This site poses a mixed chemical problem: greasy and aromatic side chains sit right beside a cluster of arginines. A binder has to cover the first group with nonpolar surface and still offer the second something better than bare hydrocarbon. The target is an ATP-binding cassette domain-containing protein from Cellulomonas, and the binder is a 63-residue minibinder. Every structure here is modeled, and every binding outcome comes from a computed judgment of the interface, not from an experiment.

Target sequence: MLGADRLALPGGVHFLVGRNGSGKSSLLRVLAGLERPREGTVRLDGAEVSGAAAWRDYRAVSGYLHQDFAVRGRASVRAFARYGAWLRGVAADELESRTAEVLATVGLTDRAEARASRLSGGMQRRLGLAVELSNRPHVYLLDEPTSGLDFEARDAVHDVVTAALDAGAVVVVASHDDHELNRYPGATYHVLEDGRLVESVTGDGAVTVQQLLGGGR
Starting design: MKVDKKVDKKTVEKLIKAAKENGLDVVAIEKRDGEAVVVFKTPDGYEFTAVYDEELNFYIEFQ

A model of the two together, with the target as the first chain:
Amino acid sequence: MLGADRLALPGGVHFLVGRNGSGKSSLLRVLAGLERPREGTVRLDGAEVSGAAAWRDYRAVSGYLHQDFAVRGRASVRAFARYGAWLRGVAADELESRTAEVLATVGLTDRAEARASRLSGGMQRRLGLAVELSNRPHVYLLDEPTSGLDFEARDAVHDVVTAALDAGAVVVVASHDDHELNRYPGATYHVLEDGRLVESVTGDGAVTVQQLLGGGR
Amino acid sequence: MKVDKKVDKKTVEKLIKAAKENGLDVVAIEKRDGEAVVVFKTPDGYEFTAVYDEELNFYIEFQ
Repeated sequence: MLGADRLALPGGVHFLVGRNGSGKSSLLRVLAGLERPREGTVRLDGAEVSGAAAWRDYRAVSGYLHQDFAVRGRASVRAFARYGAWLRGVAADELESRTAEVLATVGLTDRAEARASRLSGGMQRRLGLAVELSNRPHVYLLDEPTSGLDFEARDAVHDVVTAALDAGAVVVVASHDDHELNRYPGATYHVLEDGRLVESVTGDGAVTVQQLLGGGR
Repeated sequence: MKVDKKVDKKTVEKLIKAAKENGLDVVAIEKRDGEAVVVFKTPDGYEFTAVYDEELNFYIEFQ
């Protein structure tokens, strides 16, 4: 569990970088409201997120794609996306159009009638992202979103992130892949060690995990 | 339909009403440490489970 007095995330891409066990996934779960912070606070737009009502309002404008996302069961891609959007608060009279929109955004329109659990892992990851973007969030919390994907599936994820950034969103990504770290000009890199945020650096690309960690490790 | 009495009655009524408005049947609602685990059934006959956080008043998980 990462502890801090304050964590402020302006618009743009924020990478969480650290060795295995450094607290990246735990920090994302805290930011998603799924775990309590050990110490410190979470802030959005200068306001502390404290208490159930504030966390509910924050979750209404956020999306969280966990590392182990996978689809089970018999649902079609369309049905999974539709009911996911409903669970994220999309109004009933918008569900059909919103479902079609998010499937197109992640490149799954031609698979809409296929069984979602039979999609490749990369396609299932994109379907999970479609569900999380259906409420048009201002905050994206992505745990290893491109891990194990081929180049085409990675590009689809990056297109979603780029669109979110163009809309002014905050995107927080846990990743340990140097290519991913360098995909977004002006990204901020937050280095975690032993559950603590030890450094934040803004770069213009050409960074590596080794460089970010090796300066004192 | 199986409904755990430990889940707040207003929450149960809200979840069932919302499901009905979207063409879903509620098969079960169970209590788990501040959460309501809801099993939905679609008109096509498939079931999915969602976890509703009673304190935060939103769904936090589904599959």

On the target, F80, Y83, W86, L87 and V131 supply most of the greasy surface, while R56, R59, R72 and R88 supply the positive charge. The starting binder meets them with helix 1, the loop after it, and strands 2 to 4. Each variant below is compared with the reference, meaning the best design so far; at first, that is the starting design.

## Variant 1: A19I and Q63E

Once A19I and Q63E are made, the binder is predicted to grip the target far more loosely than the reference does, so the reference stays. In the reference, A19 on helix 1 lightly brushes target W86, and Q63 at the end of strand 4 lightly brushes target R72. The variant has no reliable modeled pose, so its new contacts can't be read. An acid near an arginine sounds attractive, but it doesn't rescue this pair. The larger side chain at 19 may crowd the helix, though the two mutations aren't separated.

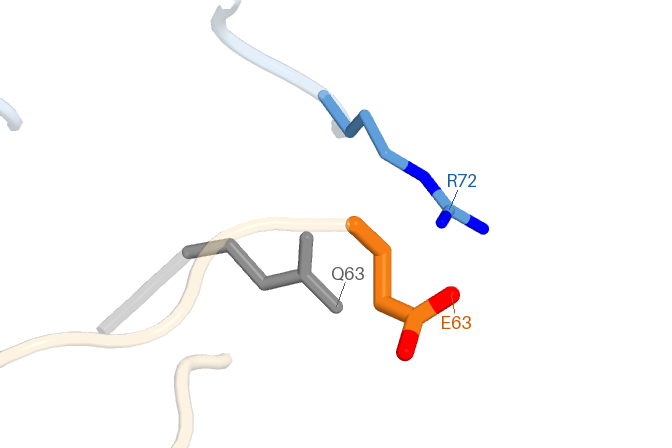
Q63E laid onto the earlier design's pose, with the old side chain in gray, the new one in orange and target residue R72 in blue. The close-ups each come from a single predicted structure, whose polar contacts are dashed; the discussion ignores those that don't recur across predictions.

## Variant 2: F40L

The predicted effect of F40L on binding is unfavorable, and the reference is unchanged. F40 sits on strand 2, where its ring lies against target W86. Leucine is still greasy but has no ring, and the model no longer places the binder with confidence. A likely reason is that W86, a broad aromatic surface, is better matched by another aromatic side chain.

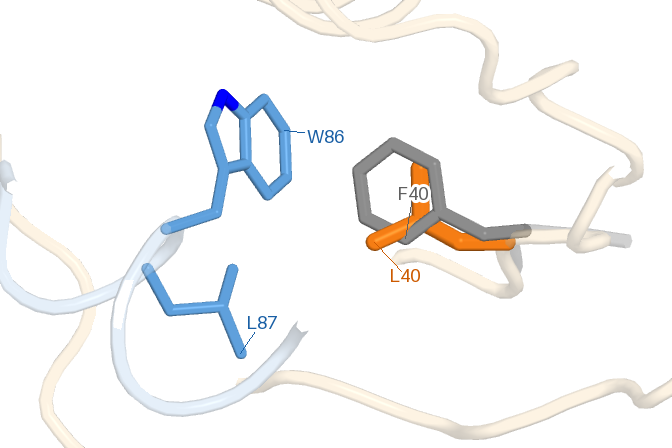
Close-up of F40L, with target residues W86 and L87 drawn.

## Variant 3: P43L and Y46H

With P43L and Y46H, this binder is predicted to grip the target about the same, so neither mutation is carried forward. P43, in the loop after strand 2, only grazes target Y83, and L43 finds no lasting contact at all. Y46 on strand 3 contacts target R74 and A75; H46 keeps R74 but loses A75. These are modest changes at the edge of the interface, which may be why the prediction hardly moves.

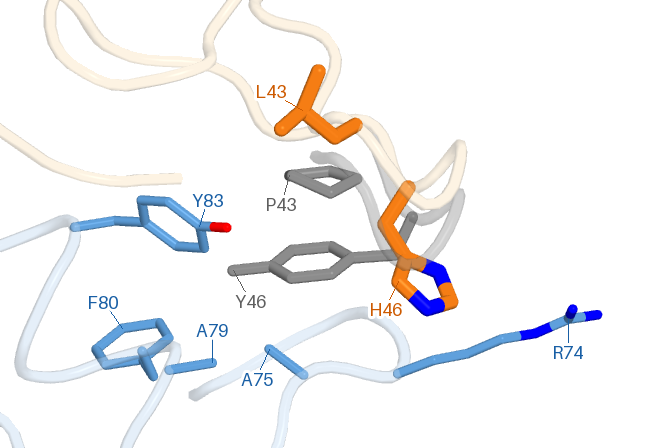
Close-up of Y46H and P43L, with target residues R74, A75, A79, F80 and Y83 drawn.

## Variant 4: E55R and F58Y

Once E55R and F58Y are made, the binder is predicted to grip the target more tightly than the reference does, and this variant becomes the new reference. E55, in the loop before strand 4, only grazes target A52; the R55 side chain hydrogen-bonds to the backbone of target G33. F58 on strand 4 lies against target R56 and R59, whereas Y58 lies against R59 and R88. Nearby, the backbone of binder Y59 gains a hydrogen bond to target R88, and Q63 now rests on target R72. Tyrosine keeps the ring and adds a polar group, which plausibly suits an arginine-rich patch, but the two mutations arrive together and can't be credited separately.

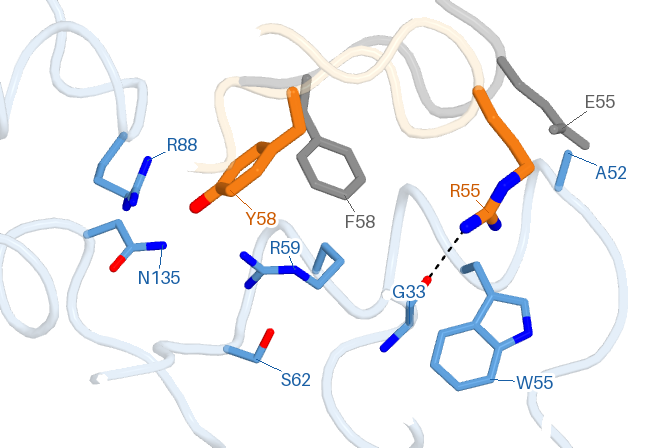
Close-up of F58Y and E55R, with target residues G33, A52, W55, R59, S62, R88 and N135 drawn.

## Variant 5: F48Y and Y59M

The predicted effect of F48Y plus Y59M on binding is strongly unfavorable, and the reference stays. F48 on strand 3 covers target Y83. Y59 on strand 4 covers target L87, while its backbone hydrogen-bonds to target R88. The variant yields no dependable pose, so the fate of those contacts is unknown. Losing the ring at 59 may contribute, but F48Y changes at the same time and could matter just as much.

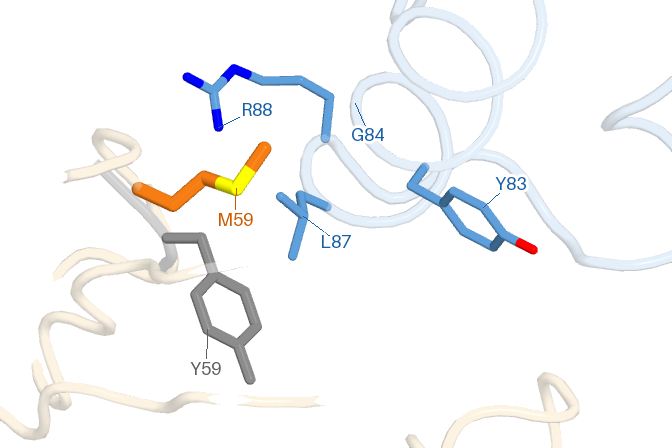
Y59M laid onto the earlier design's pose, with target residues Y83, G84, L87 and R88 drawn.

## Variant 6: Y58E

With Y58E, this binder is predicted to grip the target worse, so Y58 stays in the reference. The new E58 forms a salt bridge with target R59, yet it gives up the packing that Y58 has against target R88. Three neighboring contacts go too: R55 with the backbone of target G33, the backbone of Y59 with target R88, and Q63 with target R72. The likely lesson is that charge pairing alone doesn't replace an aromatic side chain here.

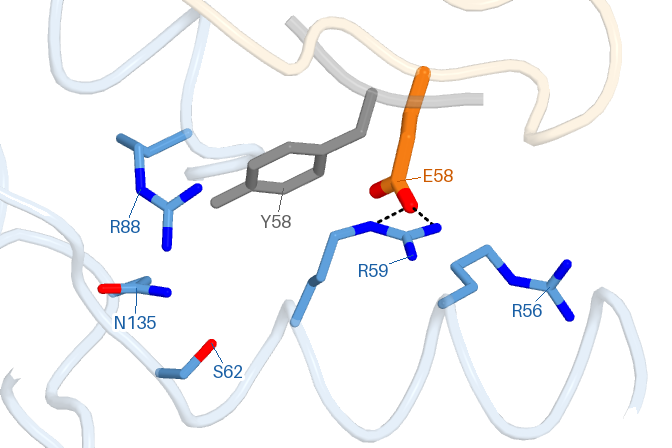
Close-up of Y58E, with target residues R56, R59, S62, R88 and N135 drawn.

## Variant 7: D44E

Once D44E is made, the binder is predicted to grip the target about as tightly as the reference does, and the mutation isn't kept. D44 sits in the loop between strands 2 and 3 and has no lasting contact with the target. E44 carries the same charge on a longer side chain, and it hydrogen-bonds to target Y83. The extra reach probably explains the new contact, but one added hydrogen bond doesn't shift the prediction by itself.

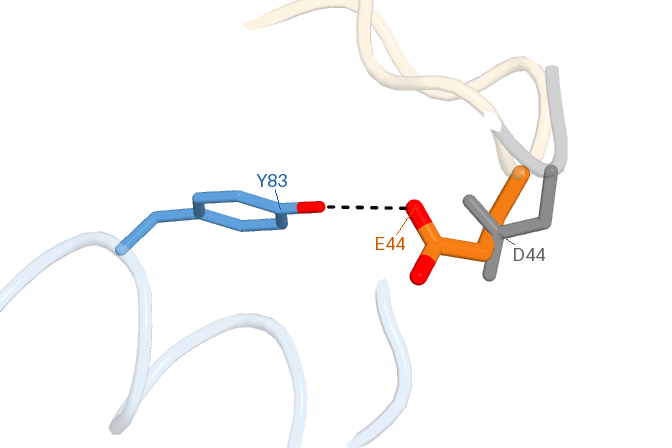
Close-up of D44E, with target residue Y83 drawn.

## Variant 8: L56I and F62N

The predicted effect of L56I plus F62N on binding is strongly unfavorable, so both original residues stay. L56, in the loop before strand 4, rests on target W55. F62, near the end of strand 4, is buried among target F80, G84, L87 and V131. The variant has no trustworthy pose. Polar asparagine is a poor match for such greasy surroundings, which is a reasonable suspicion, but L56I isn't tested alone.

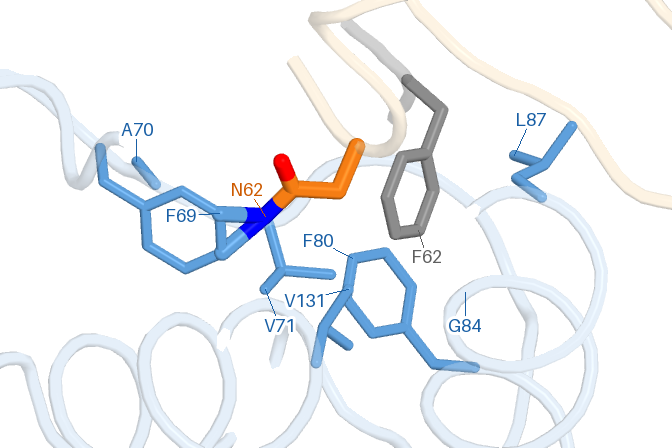
Close-up of F62N, with target residues F69, A70, V71, F80, G84, L87 and V131 drawn.

## Variant 9: A19M and F62W

With A19M and F62W, this binder is predicted to grip the target much worse, and the reference is unchanged. A19 on helix 1 makes only slight contact with target W86, while F62 fills the greasy region around target F80, G84, L87 and V131. Again the model gives no pose worth reading. Tryptophan is aromatic and largely nonpolar, so size is the more plausible problem at 62, but methionine at 19 is also bulkier than alanine, and the pair doesn't tell them apart.

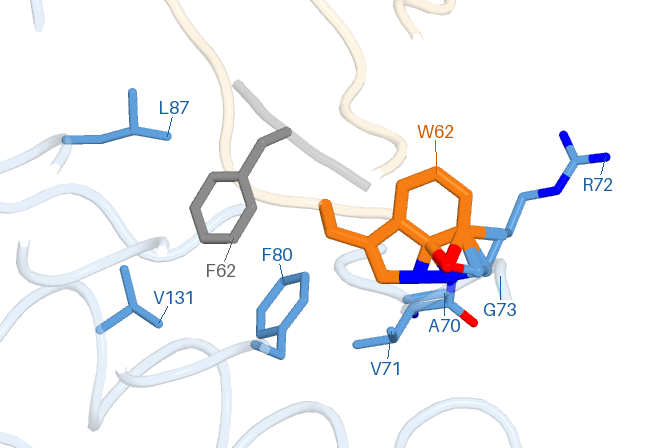
Close-up of F62W, with target residues A70, V71, R72, G73, F80, L87 and V131 drawn.

## Variant 10: A18R and L56Y

Once A18R and L56Y are made, the binder is predicted to grip the target more loosely than the reference does, so neither is adopted. R18 on helix 1 brushes target W86 just as lightly as A18 does, and Y56 still rests on target W55, as L56 does. The one recorded loss is the hydrogen bond from the R55 side chain to the backbone of target G33. The contacts don't clearly explain the drop.

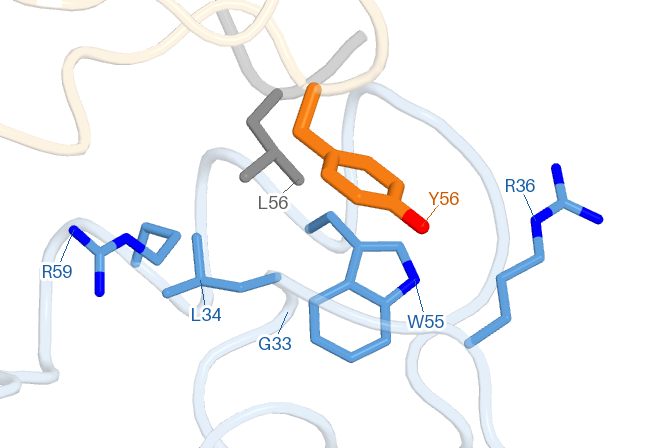
Close-up of L56Y, with target residues G33, L34, R36, W55 and R59 drawn.

## Variant 11: Y59F

The predicted effect of Y59F on binding is close to null, and the reference stays. F59 on strand 4 still covers target L87, and its backbone still hydrogen-bonds to target R88. Around it, L56 gains contact with target L34 and a backbone hydrogen bond to target R59, and Y58 also reaches L34, while R55 loses its bond to the backbone of target G33. Both versions present a ring to L87, so the tyrosine's hydroxyl seems dispensable.

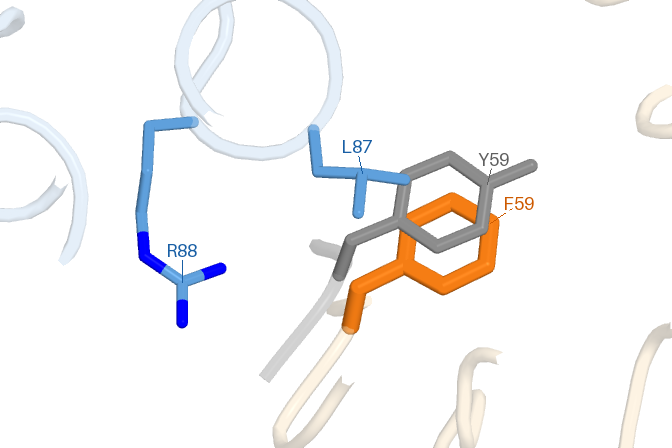
Close-up of Y59F, with target residues L87 and R88 drawn.

## Variant 12: F40L and Y59F

With F40L and Y59F, this binder is predicted to grip the target much worse, so the reference doesn't change. F40 covers target W86, and Y59 covers target L87 with a backbone hydrogen bond to target R88; the variant has no reliable pose to compare. Y59F alone is about neutral against this same reference, and F40L alone is unfavorable against the starting design. That points to the lost ring at 40 as the likelier cause.

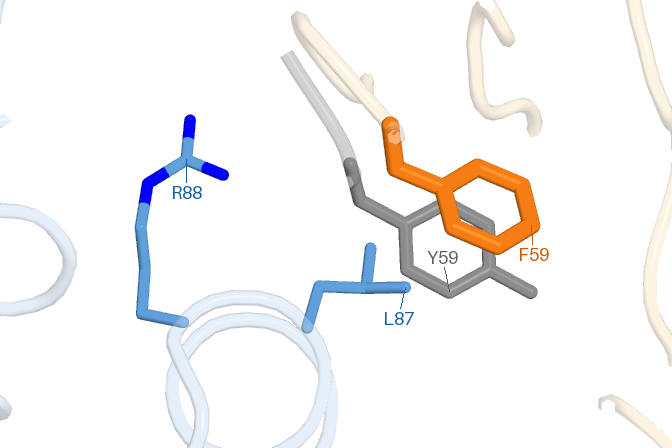
Close-up of Y59F, with target residues L87 and R88 drawn.

## Variant 13: N57D and Y59F

Once N57D and Y59F are made, the binder is predicted to grip the target more tightly than the reference does, and both mutations are carried forward. Position 57, on strand 4, lightly touches target R56 before and after. F59 keeps its packing on target L87 and its backbone bond to target R88. L56 and Y58 gain target L34, and L56 gains a backbone bond to target R59, while R55 loses the backbone of target G33 and I60 loses L34. Since Y59F alone is about neutral against the same reference, N57D appears to make the difference, perhaps because its negative charge suits nearby arginines.

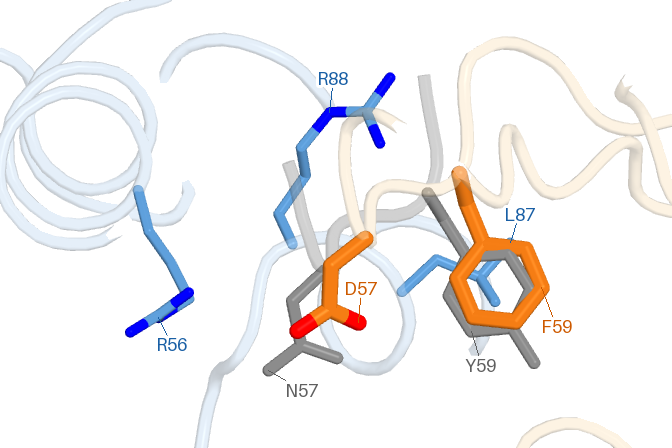
Close-up of Y59F and N57D, with target residues R56, L87 and R88 drawn.

## Variant 14: N22A

The predicted effect of N22A on binding is favorable, and this variant becomes the reference. Position 22, near the end of helix 1, rests on target W86 with either residue. Alanine is smaller and nonpolar, so it probably avoids placing a polar amide against a mostly greasy ring. The contact itself survives; only its chemistry changes.

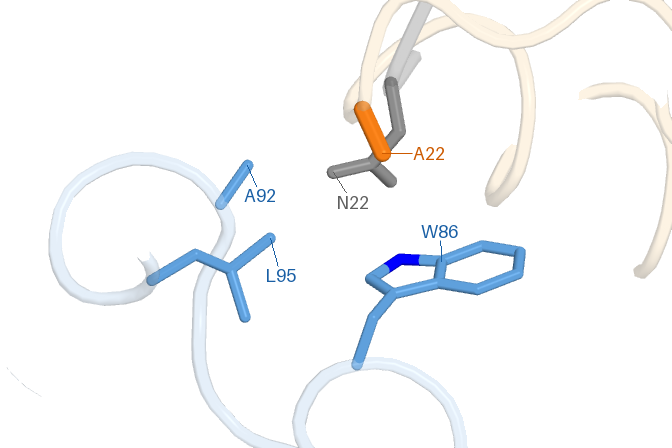
Close-up of N22A, with target residues W86, A92 and L95 drawn.

## Variant 15: A50Y and Q63D

With A50Y and Q63D, this binder is predicted to grip the target much worse, so both mutations are dropped. Y50 on strand 3 still covers target L87, as A50 does, but D63 loses the light touch on target R72. I60 picks up target L34, while Y58 loses its hydrogen bond and packing with target R88, and F62 loses target G84. The bulk of Y50 may disturb its neighbors, although Q63D can't be ruled out.

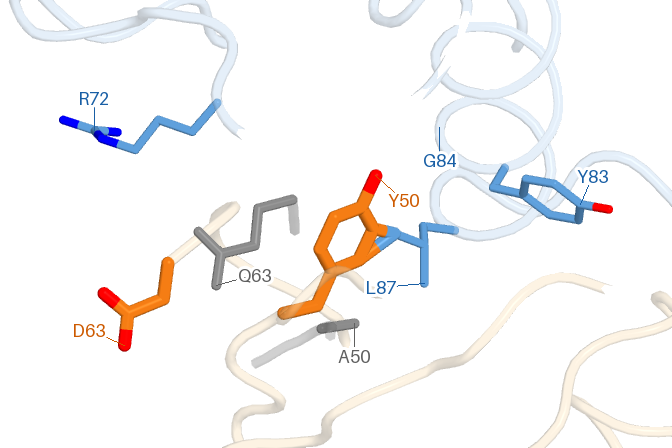
Close-up of A50Y and Q63D, with target residues R72, Y83, G84 and L87 drawn.

## Variant 16: F40Y and D44E

Once F40Y and D44E are made, the binder is predicted to grip the target more tightly than the reference does, and both are kept. Y40 still covers target W86. E44 hydrogen-bonds to target Y83 and packs against it, where D44 has no lasting contact. Elsewhere, D57 gains a salt bridge with target R56. Tyrosine preserves the ring at 40, which fits the aromatic preference there, but the gain belongs to the pair: D44E alone is neutral in an earlier background, and F40Y isn't tested alone.

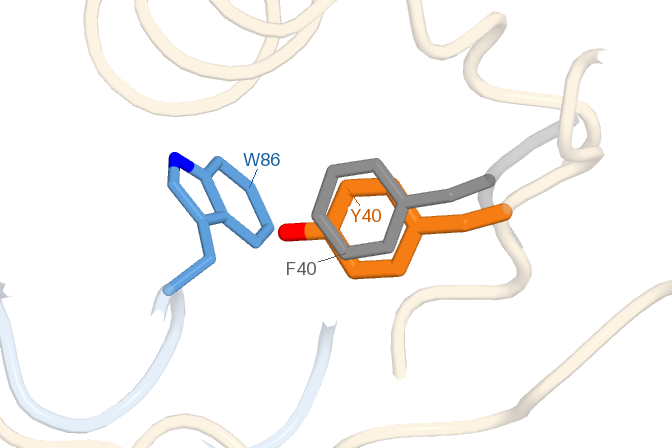
Close-up of F40Y, with target residue W86 drawn.

## Where the design ends up

This last variant is the overall best, predicted to bind far better than the starting design. It carries N22A, F40Y, D44E, E55R, N57D, F58Y and Y59F.

Final design: MKVDKKVDKKTVEKLIKAAKEAGLDVVAIEKRDGEAVVVYKTPEGYEFTAVYDERLDYFIEFQ

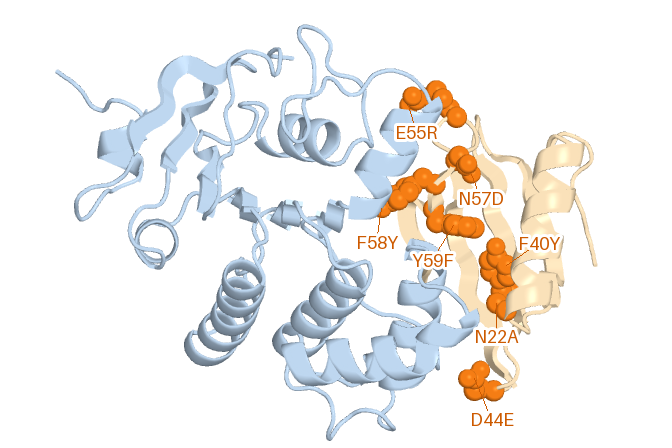
The whole final complex, with the target in pale blue, the binder in pale orange and the side chains that differ from the start as orange spheres.

## What this target wants from a binder

The predictions favor an aromatic side chain at 40, facing target W86: leucine does worse alone, while tyrosine appears in an improved pair. They favor small, nonpolar alanine at 22, against the same tryptophan. At 59, a ring over target L87 works with or without the hydroxyl.

Position 62 needs a greasy side chain of about phenylalanine's size for the region around target F80, G84, L87 and V131. Asparagine and tryptophan both appear in much weaker variants, though always with a second mutation.

Near the arginines, tyrosine at 58 looks better than glutamate, and aspartate at 57 looks helpful beside target R56. Acid isn't a general cure, though: Y58E loses ground despite its salt bridge, and both acids tried at 63 sit in much weaker pairs. Glutamate at 44 can reach target Y83, but its own benefit is unproven.

Be wary of added bulk at 19 and 50, and of replacing L56; every such attempt is predicted to weaken binding, but always within a pair. Overall, the predictions favor keeping the rings, matching size in the greasy region, and adding charge only where it costs no packing.